The binder, an 86-residue minibinder, covers two neighboring surfaces of a yippee-like protein from flowering plants. One is a largely hydrophobic helix, and the other is a more polar patch of strands and loops.

Target: MNMVKWVVAFMVIEETFGIVCWFCSWQVTLFFLSDLKNSSMADSVGTRLYSCFKCQNHLARHDDIVSKNFQSRSGRAFLFSHVMNIVLGPKQERQLITGLHTIVDVYCNDCGEILGWKYEKAYEESQRYKEGKFILEKYKIAMEN

Starting binder: NNAEVAAAEGAGGEEVIKLLEIQKLEREIEELIKELKPYVSPAMLQMIIQSLEIVKDFDDIPIQLESLKDLHWFARKLLAIPKRHQ

This is the structural model for those sequences.
């Protein structure tokens, strides 16, 4: 390795060390924030489940949440990769804030309550990660203990 | 009611804009994790993945958004080092 390659290698090592040190400190802070949240709520030893707010039918596992950061006109909603004990409505095309989608309504299979929707197709490439996944509206579900 | 807020409403509320930014950052970090795989140790990759999962579970929107911006910045910086020196 000539002198230029030695200098570049040294600079890469120092730059990498600096940002990794920052990350380790940052991650300690992240764990602290996570621990404050958990100490104010008891975590289940077993799998956490969500149920229908109305009839308590089991709908989804917490571990299947892809994102908590969805919104309907009625409030916050969670995106799940998998749900259970539901019935799907007919396909509908909707022009959403994130672009054109084909969706179906999602109903509780026990009580018939509308719970959210499923993304069948997203026409914007940036939105295709939602295809085949389910929204349950937060106020329609409850975490089981 | 519509499943997601309709695009015809123009500029959405500040909360909706923040949620859309959070969704975008989550996707970008996931893509960066895939790009980082050949350049970082499995241990480092797991630490990044774990951090993303913790942040996704935060309920406080401002804290979650700031944490995602930090993680996104870190992943981008980490990826840029080997690409500048290939």
């Amino acid at each position: 390795m000539n002198m230029v390659k030695w200098v570049v290698a040294f600079m890469v090592i120092e730059e990498t060390f600096g940002i990794v040190c920052w990350f380790c400190s940052w991650q300690v802070t992240l764990f602290f924030l996570s621990d404050l949240k958990n100490s104010s709520m008891a975590d289940s030893v077993g799998t956490r489940l969500y149920s229908c707010f109305k009839c308590q039918n089991h709908l989804a596992r917490h571990d299947d949440i892809v994102s908590k950061n969805f919104q309907s006109r009625s409030g916050r909603a969670f995106l799940f990769s998998h749900v259970m004990n539901i019935v799907l409505g007919p396909k509908q095309e909707r022009q959403l804030i994130t672009g054109l989608h084909t969706i179906v309504d999602v109903y509780c299979n026990d009580c018939g309550e509308i719970l959210g929707w499923k993304y069948e197709k997203a026409y914007e490439e940036s939105q295709r990660y939602k295809e085949g996944k389910f929204i349950l509206e937060k106020y329609k579900i409850a975490m089981e203990n | 009611n519509n499943a997601e807020v309709a695009a015809a409403e123009g500029a959405g509320g500040e909360e909706v804009i923040k949620l859309l930014e959070i969704q975008k950052l989550e996707r970008e970090i996931e893509e960066l994790i895939k790009e980082l795989k050949p350049y970082v140790s499995p241990a480092m990759l797991q630490m990044i993945i774990q951090s993303l999962e913790i942040v996704k579970d935060f309920d406080d929107i401002p804290i979650q958004l700031e944490s995602l911006k930090d993680l996104h910045w870190f992943a981008r910086k980490l990826l840029a080092i080997p690409k500048r020196h290939q």

All structures and outcomes here come from computer prediction and have not been tested experimentally. Each mutant is built from and compared with the current lead, initially the starting binder. Substitutions are always in the binder, and because they come in groups, explanations are inferences.

## Mutant 1

What happens on changing lysine 56 to glutamate and phenylalanine 74 to tyrosine?

Result: Predicted binding is weaker, and no reliable pose emerges. Phe74, in helix 3, lies against target Ile19, Trp22 and Phe23, a nonpolar site that may resent a hydroxyl. Glu56 also reverses a helix 2 charge.

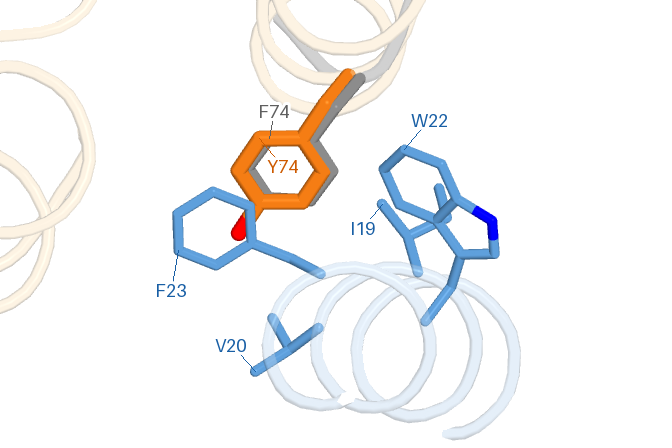
Phenylalanine 74 to tyrosine near target Ile19, Trp22 and Phe23, with the old side chain gray, the new orange and target residues blue. Here and below, any dashes link polar atoms that lie close in one sampled model; only those that persist from model to model count as bonds in the text.

## Mutant 2

How does the binder fare with alanine 3 to serine, isoleucine 22 to leucine and aspartate 57 to glutamate?

Result: Predicted affinity increases, making this the current lead. Ser3, in the opening loop, settles against target Trp117, while Leu22 in helix 1 still touches target Asn69. Glu57 in helix 2 gives up bonds to target Lys37 but keeps a hydrogen bond to His62 and a salt bridge to Lys68, which its longer reach may suit.

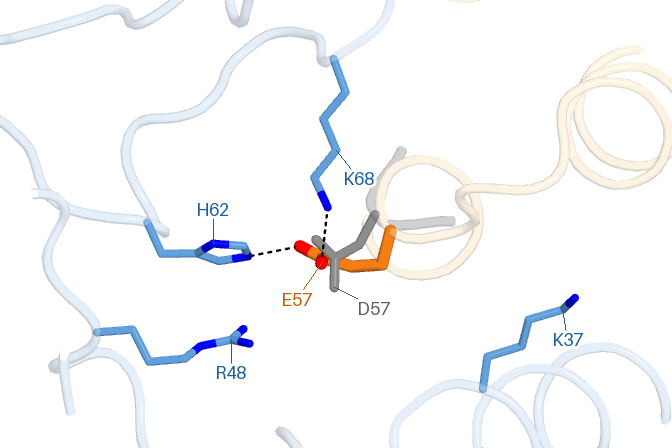
Aspartate 57 to glutamate near target Lys37, His62 and Lys68.

## Mutant 3

What follows from alanine 8 to glycine, arginine 27 to histidine and aspartate 70 to asparagine?

Result: Predicted binding is stronger, and this becomes the current lead. Gly8 leaves target Gln71, and His27 keeps target Tyr129 but loses Ser126. Asn70 in helix 3 still meets target Trp22 and Trp26, minus a hydrogen bond; a neutral group may suit these rings. Elsewhere, Ser3 bonds to target Arg94 and Leu20 reaches target Ile97.

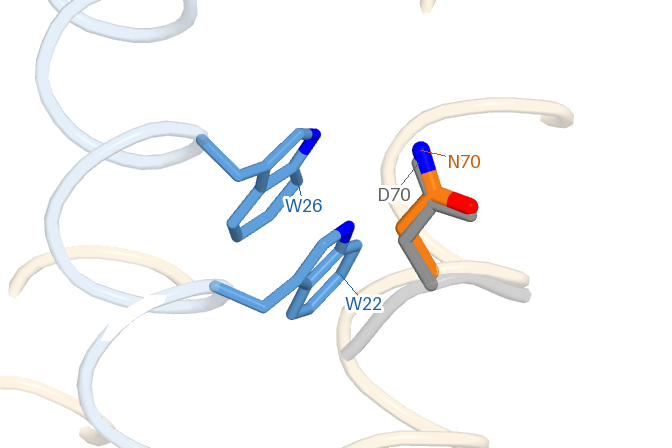
Aspartate 70 to asparagine beside target Trp22 and Trp26.

## Mutant 4

What is the effect of valine 5 to alanine, leucine 20 to glycine and glutamate 30 to asparagine?

Result: Predicted affinity decreases sharply, leaving the pose uncertain. In the lead, Val5 rests on target Gln71 and Leu20 on target Ile97. Smaller residues probably forfeit that packing, and glycine may loosen helix 1.

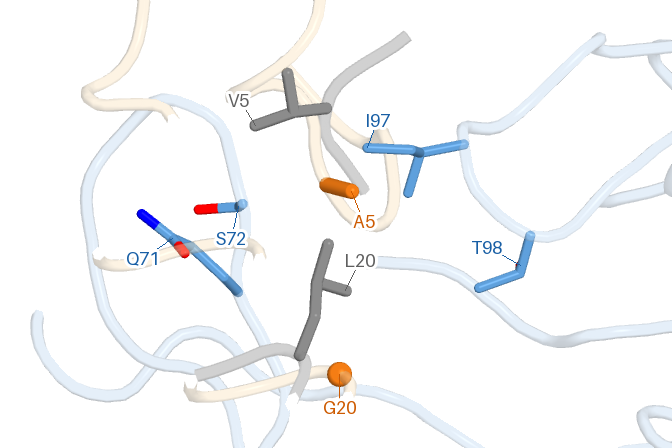
Valine 5 to alanine and leucine 20 to glycine near target Gln71 and Ile97.

## Mutant 5

What about glutamate 30 to arginine, lysine 56 to arginine and phenylalanine 58 to histidine?

Result: Binding is predicted to be weaker. The arginines hydrogen-bond to the target backbone at Val66 and Ile65. However, the smaller, more polar His58, in the loop after helix 2, keeps only Leu33 of the target patch formed by Leu30, Leu33 and Ser34.

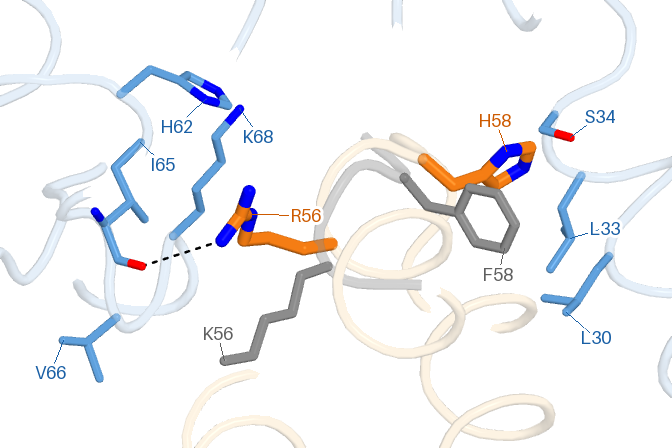
Phenylalanine 58 to histidine and lysine 56 to arginine near target Leu30, Leu33, Ile65 and Val66.

## Mutant 6

How do alanine 7 to glycine, glycine 12 to lysine and leucine 71 to glutamate affect binding?

Result: Predicted affinity decreases. Flexible Gly7 loses the opening loop's backbone bond to target Gln95, and Lys12 finds no lasting partner. In helix 3, Glu71 only grazes target Trp26, a ring likely better served by leucine than by a charge.

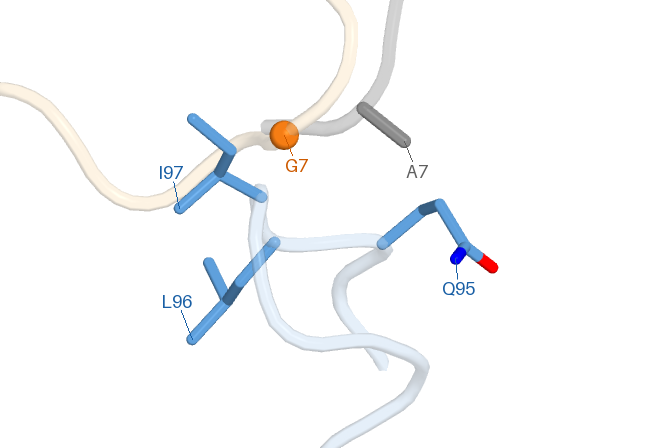
Alanine 7 to glycine near target Gln95, Leu96 and Ile97.

## Mutant 7

What comes of asparagine 2 to aspartate, methionine 47 to valine and glutamine 64 to leucine?

Result: Predicted binding is much weaker. Asp2 reaches target Arg73, but Leu64 in helix 3 cannot replace glutamine's hydrogen bond to target Asn69. Val47 keeps target Phe23 yet loses a backbone bond to Gln27; its branched side chain may suit helix 2 poorly.

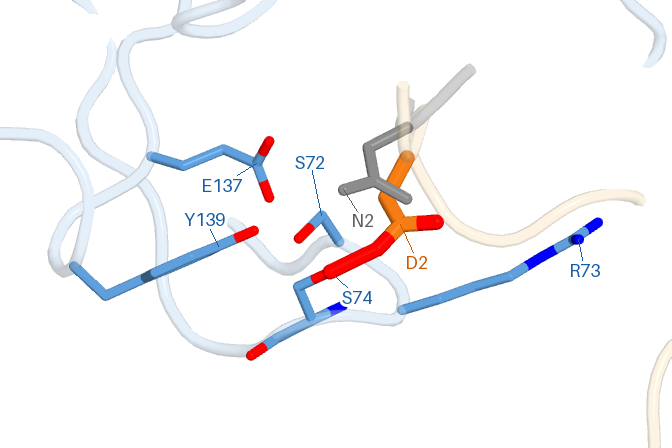
Asparagine 2 to aspartate near target Arg73 and Glu137.

## Mutant 8

What happens with glutamate 4 to aspartate, serine 51 to aspartate and glutamate 57 to alanine?

Result: The predicted affinity decreases. In the opening loop, Glu4 bonds to target Thr98, Tyr119 and Lys130, and aspartate seems too short to do so. Ala57 loses target His62 and Lys68. Asp51 adds a hydrogen bond to target Trp26, apparently too little to compensate.

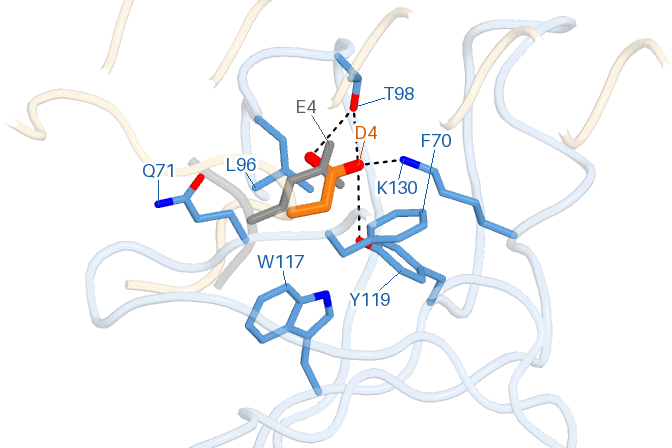
Glutamate 4 to aspartate near target Thr98, Tyr119 and Lys130.

## Mutant 9

How does the binder respond to glutamate 57 to leucine and aspartate 60 to glutamate?

Result: Much weaker binding is predicted. Loop residue Glu60 gains a salt bridge to target Lys37, but nonpolar Leu57 loses His62 and Lys68 on the target. As with alanine, the missing carboxylate is a plausible cause.

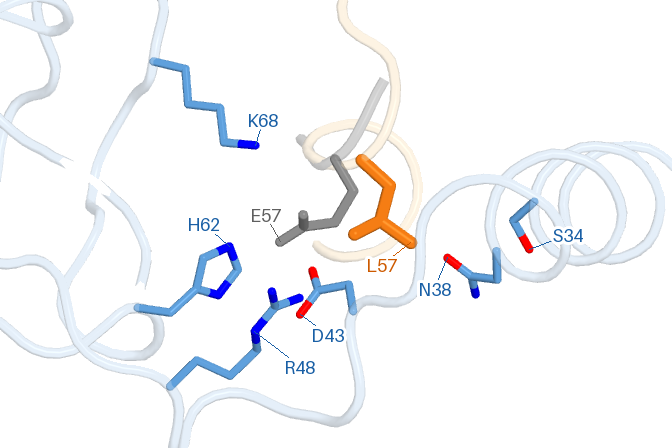
Glutamate 57 to leucine near target His62 and Lys68.

## Mutant 10

What follows from glutamate 4 to lysine, serine 67 to phenylalanine and histidine 85 to asparagine?

Result: Predicted affinity decreases steeply. Lys4 loses glutamate's whole network, perhaps repelled by target Lys130, and the pose shifts. In helix 3, Phe67 gains target Trp26 and Leu33, while Asn85 leaves target Val8 and Val12.

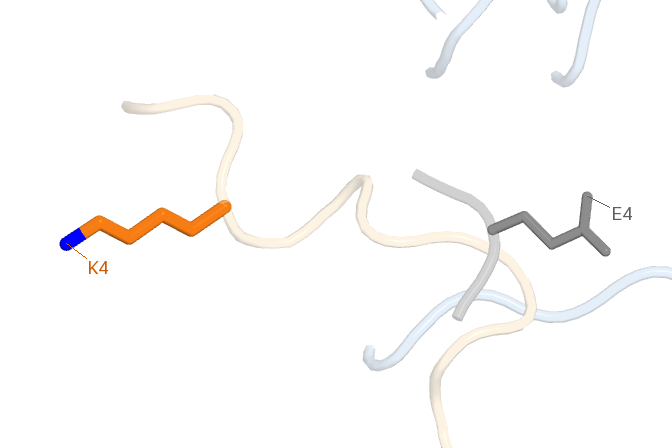
Glutamate 4 to lysine, with the old binder laid onto the new pose and no target residue close enough to draw.

## Mutant 11

What about glutamate 26 to asparagine, leucine 71 to tyrosine and histidine 85 to tryptophan?

Result: Predicted binding is far weaker, with no dependable pose. The shorter Asn26 may miss the hydrogen bonds that helix 1 makes to target Ser67 and Asn69. The larger rings could also crowd the target helix.

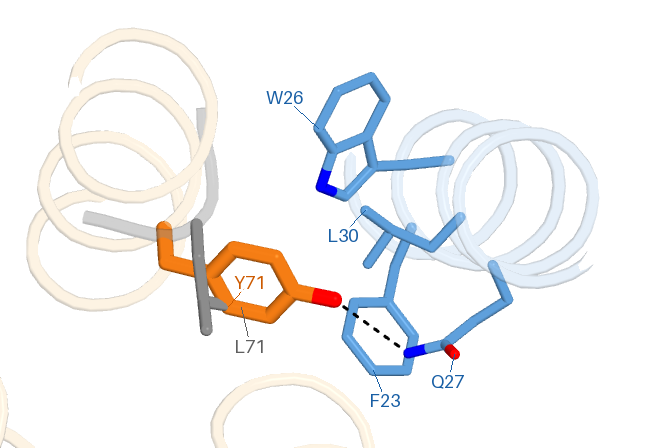
Leucine 71 to tyrosine near target Phe23, Trp26 and Leu30.

## Mutant 12

What is the effect of methionine 44 to glutamine, aspartate 60 to proline and leucine 71 to methionine?

Result: A large decrease in affinity is predicted. Polar Gln44 in helix 2 keeps target Phe23 but loses Val20. Met71 still meets target Trp26, and Pro60 has no stable contact. The pose shifts and bonds to target Gln27 disappear, possibly because proline reshapes the loop.

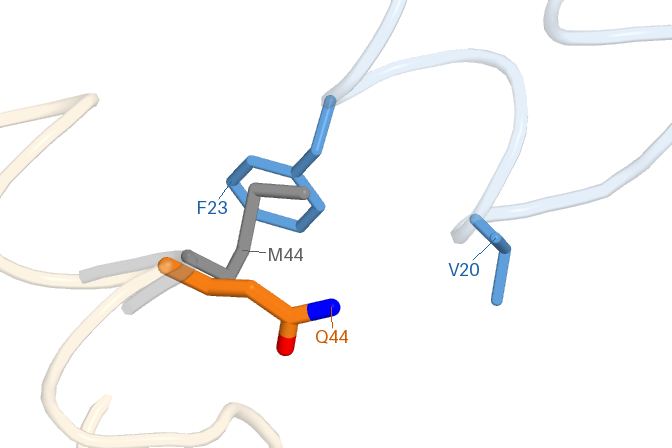
Methionine 44 to glutamine beside target Val20 and Phe23.

## Mutant 13

What comes of phenylalanine 58 to tyrosine, leucine 71 to phenylalanine and leucine 78 to methionine?

Result: Predicted binding is considerably weaker. Like histidine, Tyr58 loses target Leu30 and Ser34, suggesting that a wholly nonpolar ring fits best. Phe71 trades target Trp26 for Trp22, while Met78 keeps target Ile19.

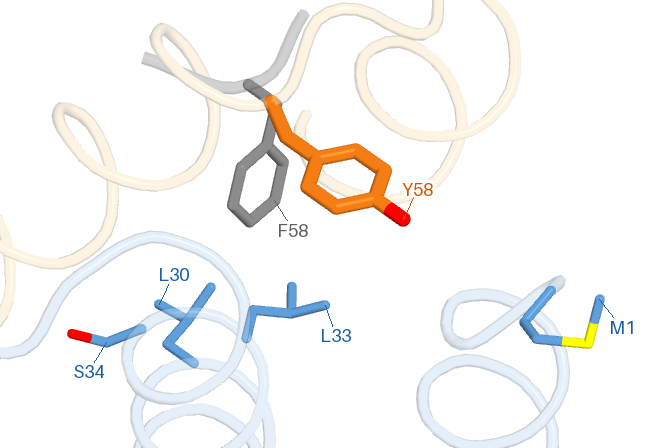
Phenylalanine 58 to tyrosine near target Leu30, Leu33 and Ser34.

## Mutant 14

How do glutamine 23 to isoleucine, glutamate 26 to aspartate and glutamate 30 to aspartate affect binding?

Result: Predicted affinity decreases greatly, and the pose is unreliable. All three sit in helix 1. Isoleucine cannot make Gln23's hydrogen bond to the backbone of target Asn69, and Asp26 may fall short of target Ser67 and Asn69.

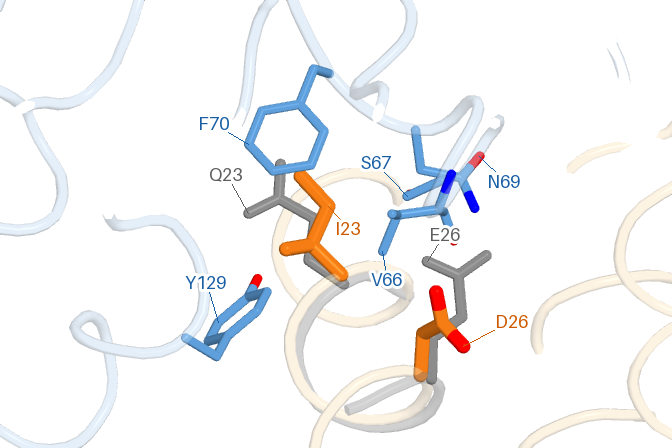
Glutamine 23 to isoleucine and glutamate 26 to aspartate, laid onto the earlier pose near target Ser67, Asn69 and Phe70.

## Mutant 15

What happens with serine 3 to glutamate, glutamine 23 to glutamate and histidine 27 to proline?

Result: Binding is predicted to be far weaker, with no trustworthy pose. Glu3 replaces the partner of target Arg94, and Glu23 lacks glutamine's hydrogen-bond donor. Proline may kink helix 1 where it meets target Tyr129.

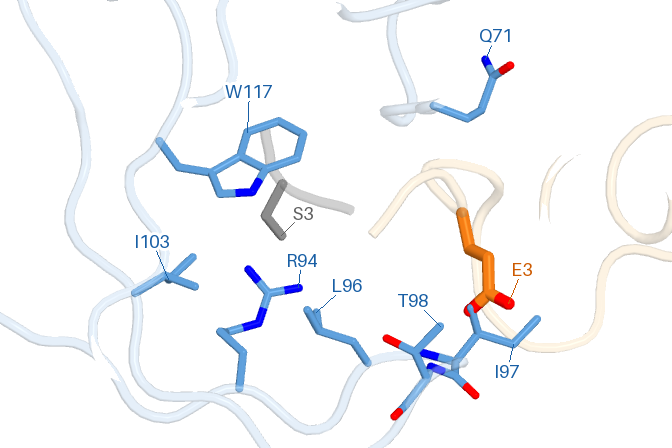
Serine 3 to glutamate, laid onto the earlier pose near target Arg94 and Trp117.

## Mutant 16

How does the binder fare with serine 3 to leucine, leucine 22 to glutamine and glutamine 50 to leucine?

Result: Predicted binding is weaker. Gln22 and Leu50 retain their target partners, Asn69 and Phe31. Leu3 cannot hydrogen-bond to target Arg94, and Ala7 loses its bond to target Gln95, so extra bulk may unsettle the opening loop.

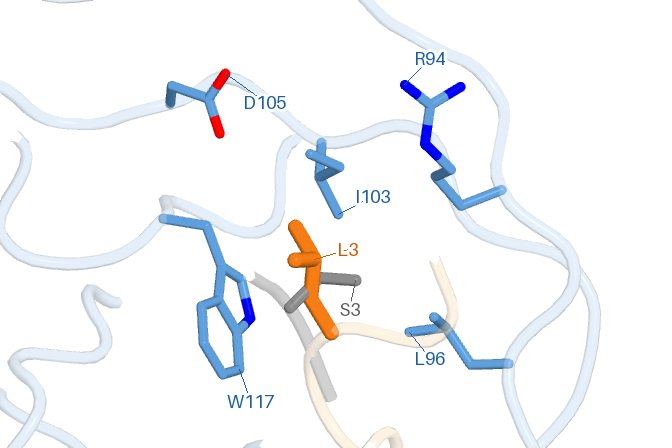
Serine 3 to leucine near target Arg94, Asp105 and Trp117.

## Mutant 17

What follows from methionine 47 to glutamate and proline 82 to leucine?

Result: Predicted affinity increases, and this becomes the current lead. Glu47 in helix 2 keeps methionine's contacts with target Phe23 and Gln27 and adds a side-chain hydrogen bond to Gln27. Leu82 only brushes target Thr16, though removing proline may steady helix 3.

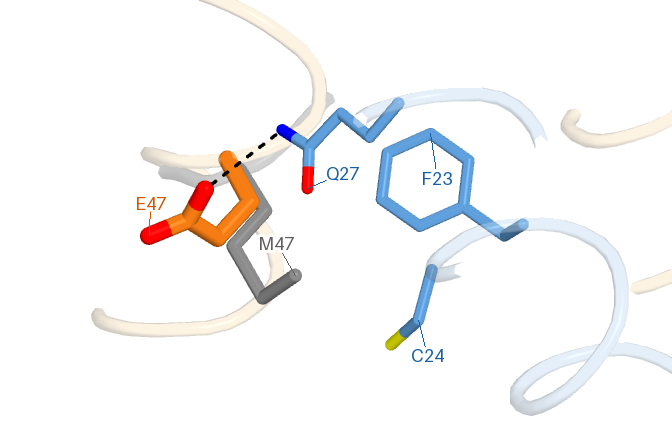
Methionine 47 to glutamate beside target Phe23 and Gln27.

## What the target wants

The best design is mutant 17, which also carries the substitutions of mutants 2 and 3. Its modelled interface is confident, and its predicted binding is much stronger than the starting binder's.

Final binder: NNSEVAAGEGAGGEEVIKLLELQKLEHEIEELIKELKPYVSPAMLQEIIQSLEIVKEFDDIPIQLESLKNLHWFARKLLAILKRHQ

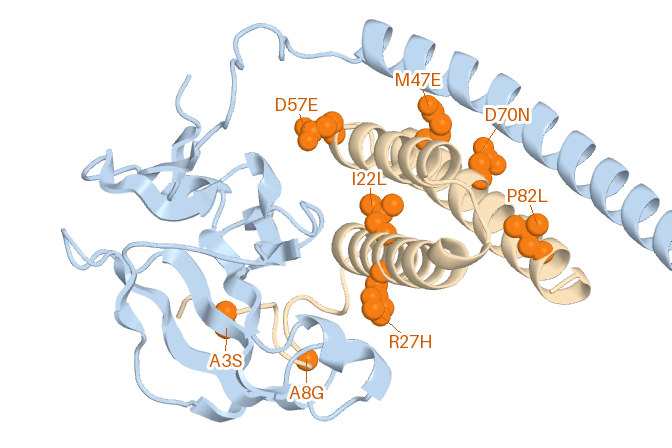
The final complex, with the target pale blue, the binder pale orange and the substituted side chains as orange spheres.

Against the target's hydrophobic helix, the predictions favor nonpolar binder residues: Met44, Phe58, Leu71 and Phe74. Neutral Asn70 fits beside the target's tryptophans, and Glu47 offers both packing and a hydrogen bond.

On the polar surface, they favor long side chains with matching chemistry. Glu4 reaches target Thr98, Tyr119 and Lys130, Gln23 and Glu26 hold the target's Asn69 region, and Glu57 pairs with target His62 and Lys68. Val5 and Ala7 bind the target backbone, and Leu20 covers target Ile97.

Although no substitution is tested alone, the predictions argue against shortening Glu4 or Glu26, removing the acid at 57, adding polar rings at 58 or 74, replacing Leu71, and putting glycine or proline into helix 1.